Client: The target is a thymidylate kinase from unclassified Nitrosomonadales: MNKPLFISLEGVDGAGKTTHIHFIEDYFRTKGLPFYMTREPGGTDLGEKLRLLLLHEEMDALTETMLMFAARCEHIQTIIKPKLDQGITVVSDRFTDATYAYQAGGKGVDARSIDVLKSLVQKDLDPDLTFLFDVPVEISIERLKDTRTMDKFEREEPIFHQSIRNAYLDLAQSFPQRFHVLNGTHAIEAIQDEIKLILDRRLG

My starting antibody Fv is: VH: QVQLQQSGTELKKPGASVKISCKATGYIFTWFPMEWIKQRPGHGLEWIGEIDPKNGKTNYNENFKGKATFTANTSSNTVYMQLSSLTSEDSAVYYCARYDIWFGLDYWGQGTLVTVSA VL: DIVMTQSQKFMSTSVGDRVSVTCKASQNIDGHLAWYQEKPGQSPKTLIYSAIWQASGVPDRFTGSASGTDFTLTITNVQSEDLAEYFCQQYYKLPLTFGGGTKLEIK

In silico complex, binder last:
């Protein structure tokens, strides 16, 4: 039997992540492969309630990190693991790499604290494959200018966004077998051709 | 649990004004912008504008600047839209709807019919 | 302004059929598209958000898909209660804009 994959998608809005999520959904549907699309924070009834707290309440950065992992724990136990155990590939719009990027890289939470929470919540569950959608900060800011799509994190100053980008690129360098960095300044079709090639090699 | 309750049908003469209310229950009022939508037969749905009840900031569709004015009362969890200098073209059903960054317009009021006739 | 075009104003189908309602954006909206159902005498109800995600409580037979600026709402196993007008709407940039609507008739 073919093993299912756990795939994660990472990057900020303005890097084109949403457009390529739709392409990936179409890839699996067209191939007739069993798959489940999900996202974080959220993905469960409890996770959606936690998302509202995360978006609308001011809180300490460590508290924010703990709430992200609380939502993630519920998501893993009720969605991700059961789907993978059923042979269903799971594609998650963001996962633990986003917590390292945003809470550690952006807000200065000690990465060792995130390591402890990761060990508790995920144990050895990691994505098999991570697509990182990357653009220079000035491009992502310009693309999101005057849009309704930015959350509280993406409304921060350029130096915050640069810190998040740097943290994502550091993760990609540390885990080169899992990460595929996609240049979000390229044409949409070129990025999609690259995604298709990677998926064909892993599933083919 | 989330409800948006609008005020009732309005019959007005040309040149008058009208004020429509939208009362929100079942959620934290200041967390979500409120949108206003116009629906006329044959003209579909048209976005009038929005108000952020947290700070009172408004955004208006250019076509409705000078026509519509939004206010919010956080003590009563109610937003208001005033339409001025009414003409027959203002005869429509008007909706309030809550905006969520992920879900778009996730909850709608029941609509308020405004009829402008001489 | 971003123009949303639903080229089919009316569609006719039968119970049990599969039908697709289409919507085209005049520019990239990065998948920020919602589908609404408006039944006679009722206010609009959200079916799909972010082009592909079902809203809570929506039957599985309603699905959304996207390719570039082309968006599709698919209804499988059509039921008599699906008689409605269907609107797409972008929420990527202000002003928020709606498609012209597609009225689904069931024979």

Where does it sit?

Consultant: Its heavy chain (HC) meets the target's Arg51 to Glu57 stretch, and its light chain (LC) meets the Thr18 to Glu25 helix and the Met37 to Arg39 strand. Both reach the loop around Arg148. Residues labelled HC or LC are the antibody's, numbered sequentially along each chain; the rest are the target's. All structures and binding effects here are computed, not measured.

Client: With that as the reference, do HC Y99E and LC H32S favour binding or disfavour it?

Consultant: They strongly disfavour it in the prediction. HC Tyr99, in CDR-H3, packs on Arg148 and hydrogen-bonds to its backbone, while LC His32 packs on Thr149. The candidate has no reliable pose, perhaps because both rings holding that loop are gone.

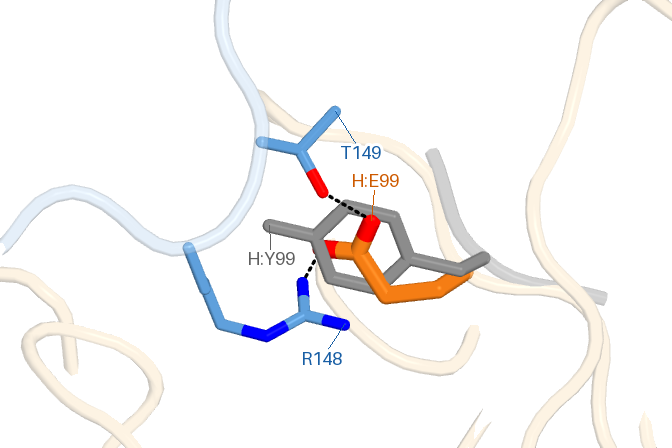
HC Y99E near Arg148 and Thr149, with the old side chain gray, the new one orange and target residues blue. Dashes in these pictures mark polar contacts in a single prediction; only those that persist from model to model count as bonds in the text.

Client: Would LC D30S and LC S50Y disrupt binding?

Consultant: Yes, predicted binding is weaker. LC Asp30 in CDR-L1 hydrogen-bonds to Thr19, which the shorter serine hardly reaches. LC Tyr50 in CDR-L2 keeps the backbone hydrogen bond to His22 and adds packing on Thr18, evidently without net benefit.

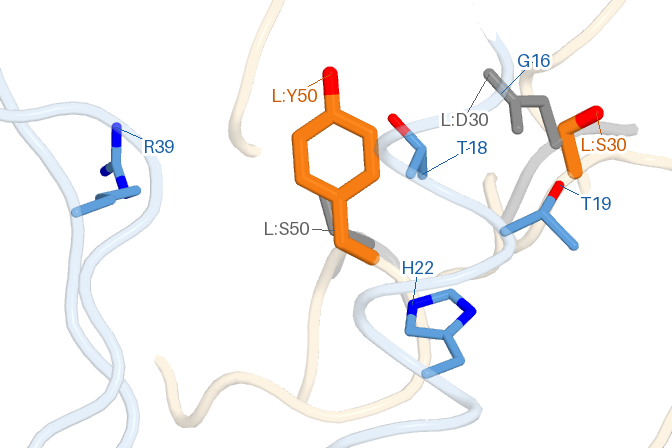
LC S50Y and LC D30S with Thr18, Thr19 and His22.

Client: What's the binding outcome of HC F32L with HC E50A?

Consultant: No meaningful shift is predicted, so the reference stays. Leucine at HC 32, in CDR-H1, trades packing on Leu52 for His56. Alanine at HC 50, in CDR-H2, gives up a salt bridge to Arg148. That bridge may be dispensable because HC Glu35 also pairs with the arginine.

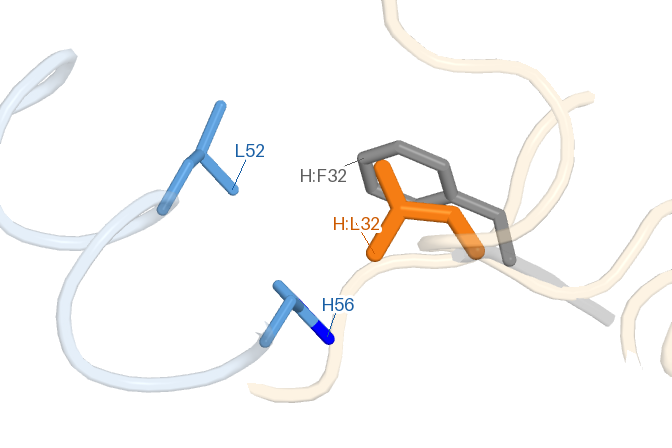
HC F32L beside Leu52 and His56.

Client: Do HC P33M and HC F103E favour binding?

Consultant: They seem to make no difference in the model. HC 33 only grazes Arg148 as proline or methionine. HC Phe103 skims Glu48 and Arg51, and glutamate there brings a like charge near Glu48, while LC Trp53 gains packing on Arg39. Both mutated positions look peripheral, and neither change is kept.

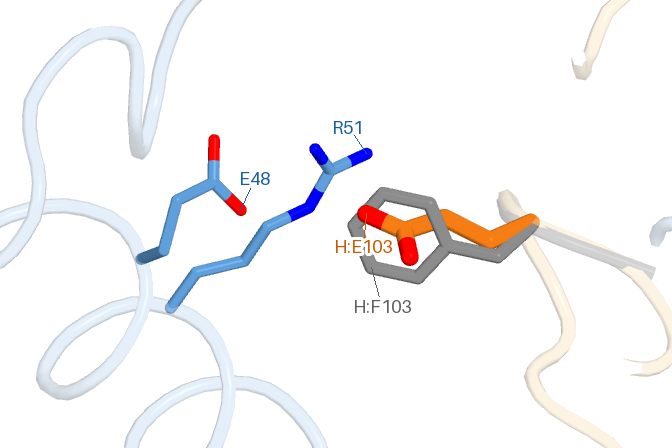
HC F103E near Glu48 and Arg51.

Client: Would HC E50L and LC W53Y disrupt binding?

Consultant: No, they enhance predicted binding, and this candidate becomes the reference. HC Leu50 loses the Arg148 salt bridge, and LC Tyr53 in CDR-L2 keeps Met37 but loses Thr38. The contacts don't explain the gain, though the bridge again looks unnecessary.

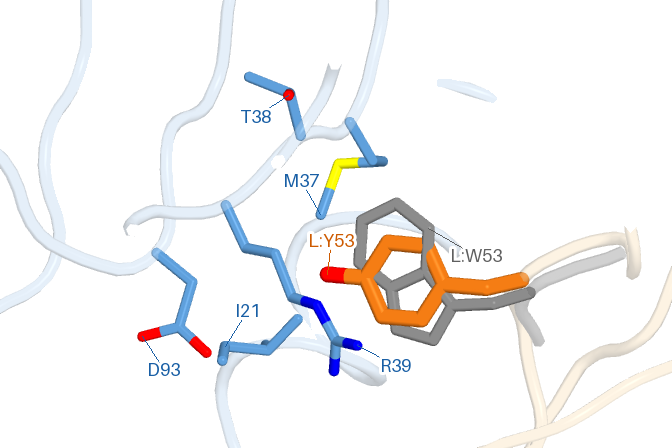
LC W53Y beside Met37, Thr38 and Arg39.

Client: What comes of HC Y99D with LC Y49L?

Consultant: A large predicted reduction, with no dependable pose. HC Tyr99's hold on Arg148 is removed, as is framework residue LC Tyr49's packing on Arg39. Both candidates with an acid at HC 99 fare badly, suggesting that opposite charge can't replace the ring against Arg148, although each carries a second mutation.

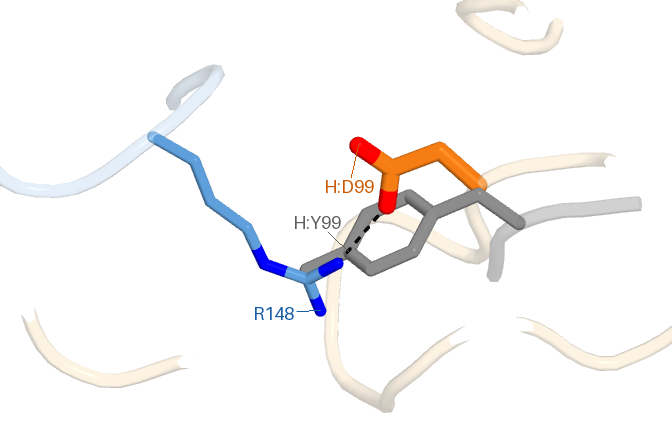
HC Y99D next to Arg148.

Client: Do HC F103L and LC S50L favour binding or disfavour it?

Consultant: They favour it in the model, and both join the reference. HC 103 stays marginal. LC Leu50 exchanges the backbone hydrogen bond to His22 for packing on Arg39, which LC Tyr53 now also meets. Covering arginine's nonpolar stem may outweigh the losses, which include LC Asp30's bond to Thr19 and LC Ile52's packing on Glu25.

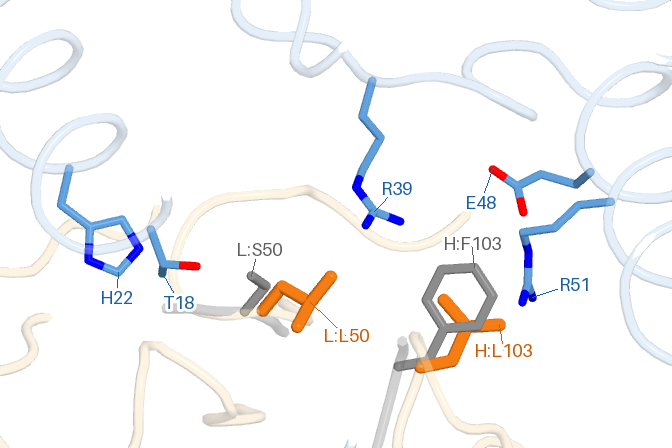
LC S50L and HC F103L with His22, Arg39, Glu48 and Arg51.

Client: Would LC H32D and LC Y53W disrupt binding?

Consultant: Yes, computed binding drops. LC Trp53 keeps the tyrosine's contacts along the strand and adds Asp93. But aspartate at LC 32, in CDR-L1, loses the histidine's packing on Thr149, and LC Tyr92 lets go of it too. Uncovering Thr149 is a plausible cause, though the tryptophan may share the blame.

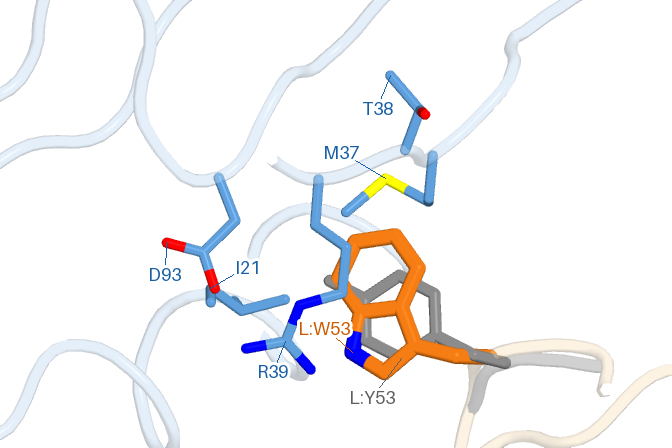
LC Y53W with Met37, Thr38, Arg39 and Asp93.

Client: What's the outcome of HC I101G with LC A51W?

Consultant: A steep fall in predicted binding. LC Ala51 only brushes His22, whereas tryptophan packs on Thr18, Ile21 and His22 and hydrogen-bonds to Glu25. Yet glycine removes HC Ile101's packing on Thr149 and Asp151, and LC His32 and LC Tyr92 also lose Thr149. Extra helix contact apparently can't make up for releasing the loop.

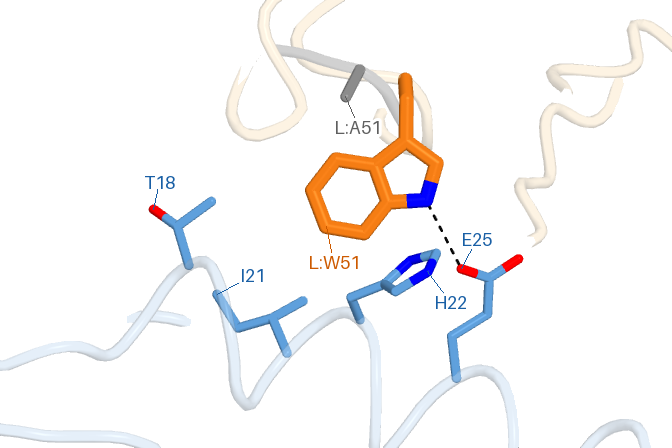
LC A51W with Thr18, Ile21, His22 and Glu25.

Client: Do LC A51I and LC Y92W favour binding?

Consultant: They are predicted to disfavour it. LC Ile51 adds packing on His22. In CDR-L3, LC Trp92 keeps Thr147 but loses the tyrosine's Thr149 packing and its backbone-to-backbone hydrogen bond with Arg148. The larger ring may displace the backbone, or bulk at LC 51 may shift the fit.

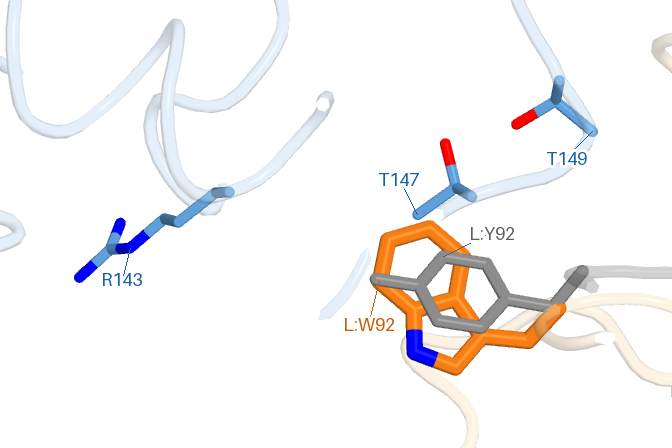
LC Y92W near Arg143, Thr147 and Thr149.

Client: Would HC P33S and LC Y49V disrupt binding?

Consultant: No, modelled binding looks undisturbed, and the reference is unchanged. HC Ser33 gains a hydrogen bond to Arg148, while the small LC Val49 no longer reaches Arg39. The effects may cancel, or both may be minor.

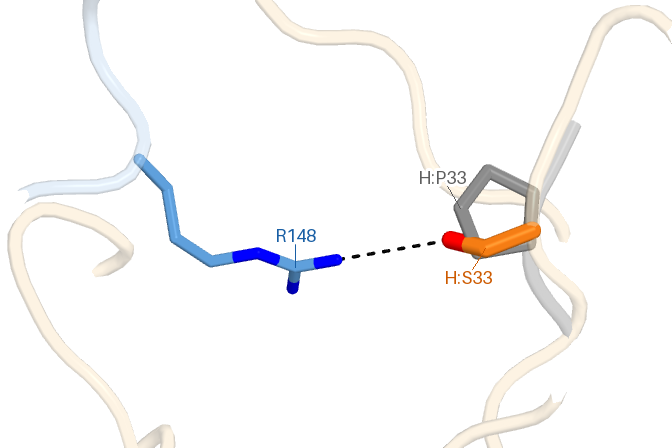
HC P33S beside Arg148.

Client: What's the binding outcome of HC W102S with LC L50Y?

Consultant: A severe predicted reduction, leaving no trustworthy pose. HC Trp102 in CDR-H3 spans Arg39, Pro41 and Arg51, a surface serine can't cover, and LC Leu50 also packs on Arg39. An earlier candidate holds a pose with LC Tyr50, so I mainly suspect the missing tryptophan.

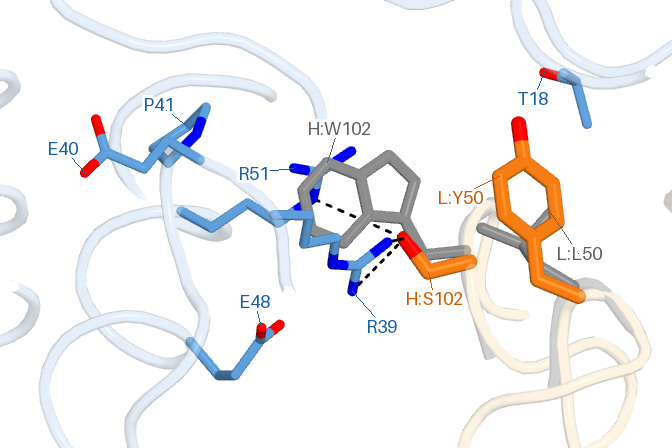
HC W102S and LC L50Y with Arg39, Pro41 and Arg51.

Client: Do HC D100E and LC L94N favour binding or disfavour it?

Consultant: The prediction favours them, making this the new reference. HC Glu100 keeps the Arg51 salt bridge with a longer reach. LC Asn94 in CDR-L3 still packs on Arg148 and adds a hydrogen bond that leucine's side chain can't make. LC Leu50 also bonds to His22 through its backbone, and LC Ile52 regains Glu25. Either mutation could be responsible.

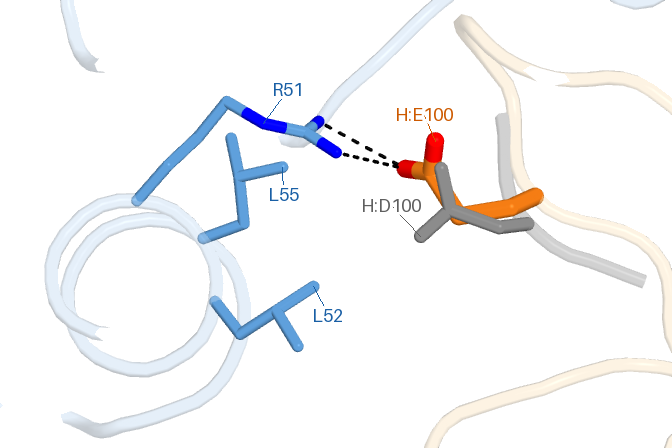
HC D100E with Arg51, Leu52 and Leu55.

Client: Would LC I52D and LC Y92V disrupt binding?

Consultant: Yes, binding is expected to suffer. LC Ile52 packs on His22, Glu25 and Met37. Aspartate gains a hydrogen bond to His22 but loses Met37 and puts negative charge beside Glu25. LC Val92 keeps the backbone bond to Arg148 but loses Thr149. Repulsion and lost packing may both contribute.

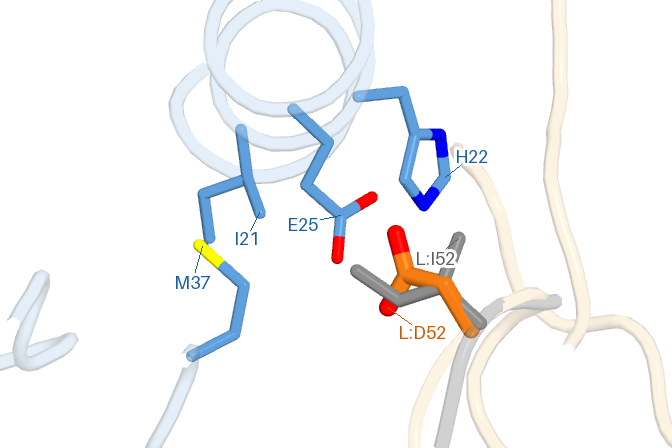
LC I52D with His22, Glu25 and Met37.

Client: What results from LC Y53R with LC Y91T?

Consultant: A large predicted reduction. LC Arg53 forms a salt bridge with Glu25 but abandons the tyrosine's packing on Met37 and Thr38, and HC Trp102 loses Arg51. LC 91 scarcely meets Arg148 either way, though its ring might support neighbouring loops. The bridge, and new hydrogen bonds to His56 and Thr19, seem poor compensation.

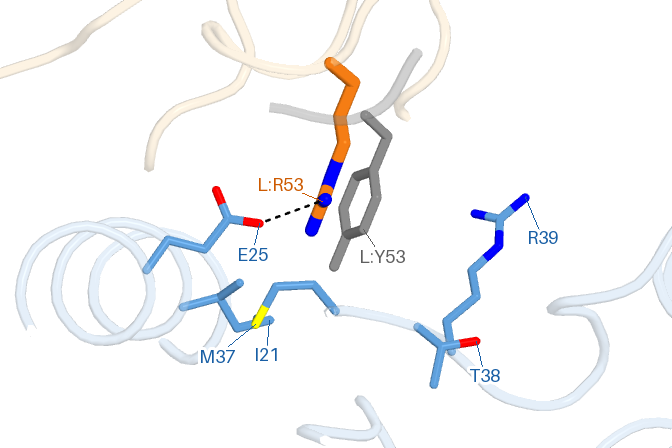
LC Y53R with Glu25, Met37 and Thr38.

Client: Which design is best overall?

Consultant: The reference carrying HC E50L, D100E and F103L with LC S50L, W53Y and L94N. It has a confidently modelled interface and is predicted to bind far better than the start: VH: QVQLQQSGTELKKPGASVKISCKATGYIFTWFPMEWIKQRPGHGLEWIGLIDPKNGKTNYNENFKGKATFTANTSSNTVYMQLSSLTSEDSAVYYCARYEIWLGLDYWGQGTLVTVSA VL: DIVMTQSQKFMSTSVGDRVSVTCKASQNIDGHLAWYQEKPGQSPKTLIYLAIYQASGVPDRFTGSASGTDFTLTITNVQSEDLAEYFCQQYYKNPLTFGGGTKLEIK

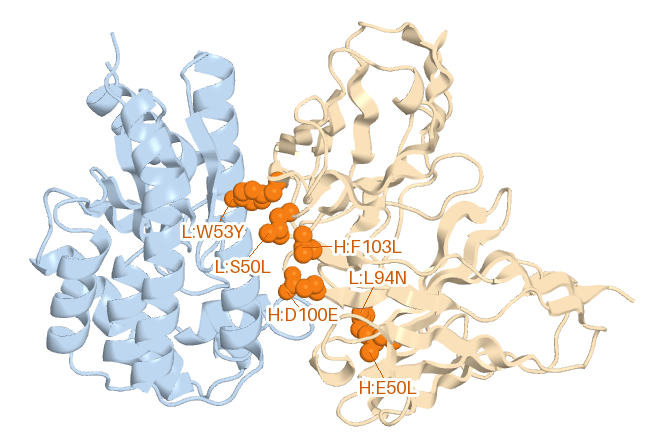
The final complex, with the target pale blue, the antibody pale orange and side chains that differ from the start as orange spheres.

Client: So what does this target want from a binder?

Consultant: Mutations come in pairs here, so individual roles are inferred. The predictions favour a close hold on the Thr147 to Asp151 loop. Around Arg148, that means an aromatic HC Tyr99, an acidic HC Glu35 and a polar LC Asn94, with no acid needed at HC 50. The rings of LC His32 and LC Tyr92 cover Thr149, and hydrophobic HC Ile101 meets Asp151.

Elsewhere they favour the broad HC Trp102 across Arg39, Pro41 and Arg51, an acid at HC 100 for Arg51, and HC Trp31 against Leu52 to Glu57. The helix and strand suit aliphatic LC Leu50 and LC Ile52, with aromatic LC Tyr53 on Met37 and Thr38. HC 33 and HC 103 look tolerant.

The predictions argue against acids at HC 99 or beside Glu25, shrinking HC 101 or HC 102, enlarging LC 51, uncovering Thr149, and trading aromatic packing at LC 53 for a salt bridge.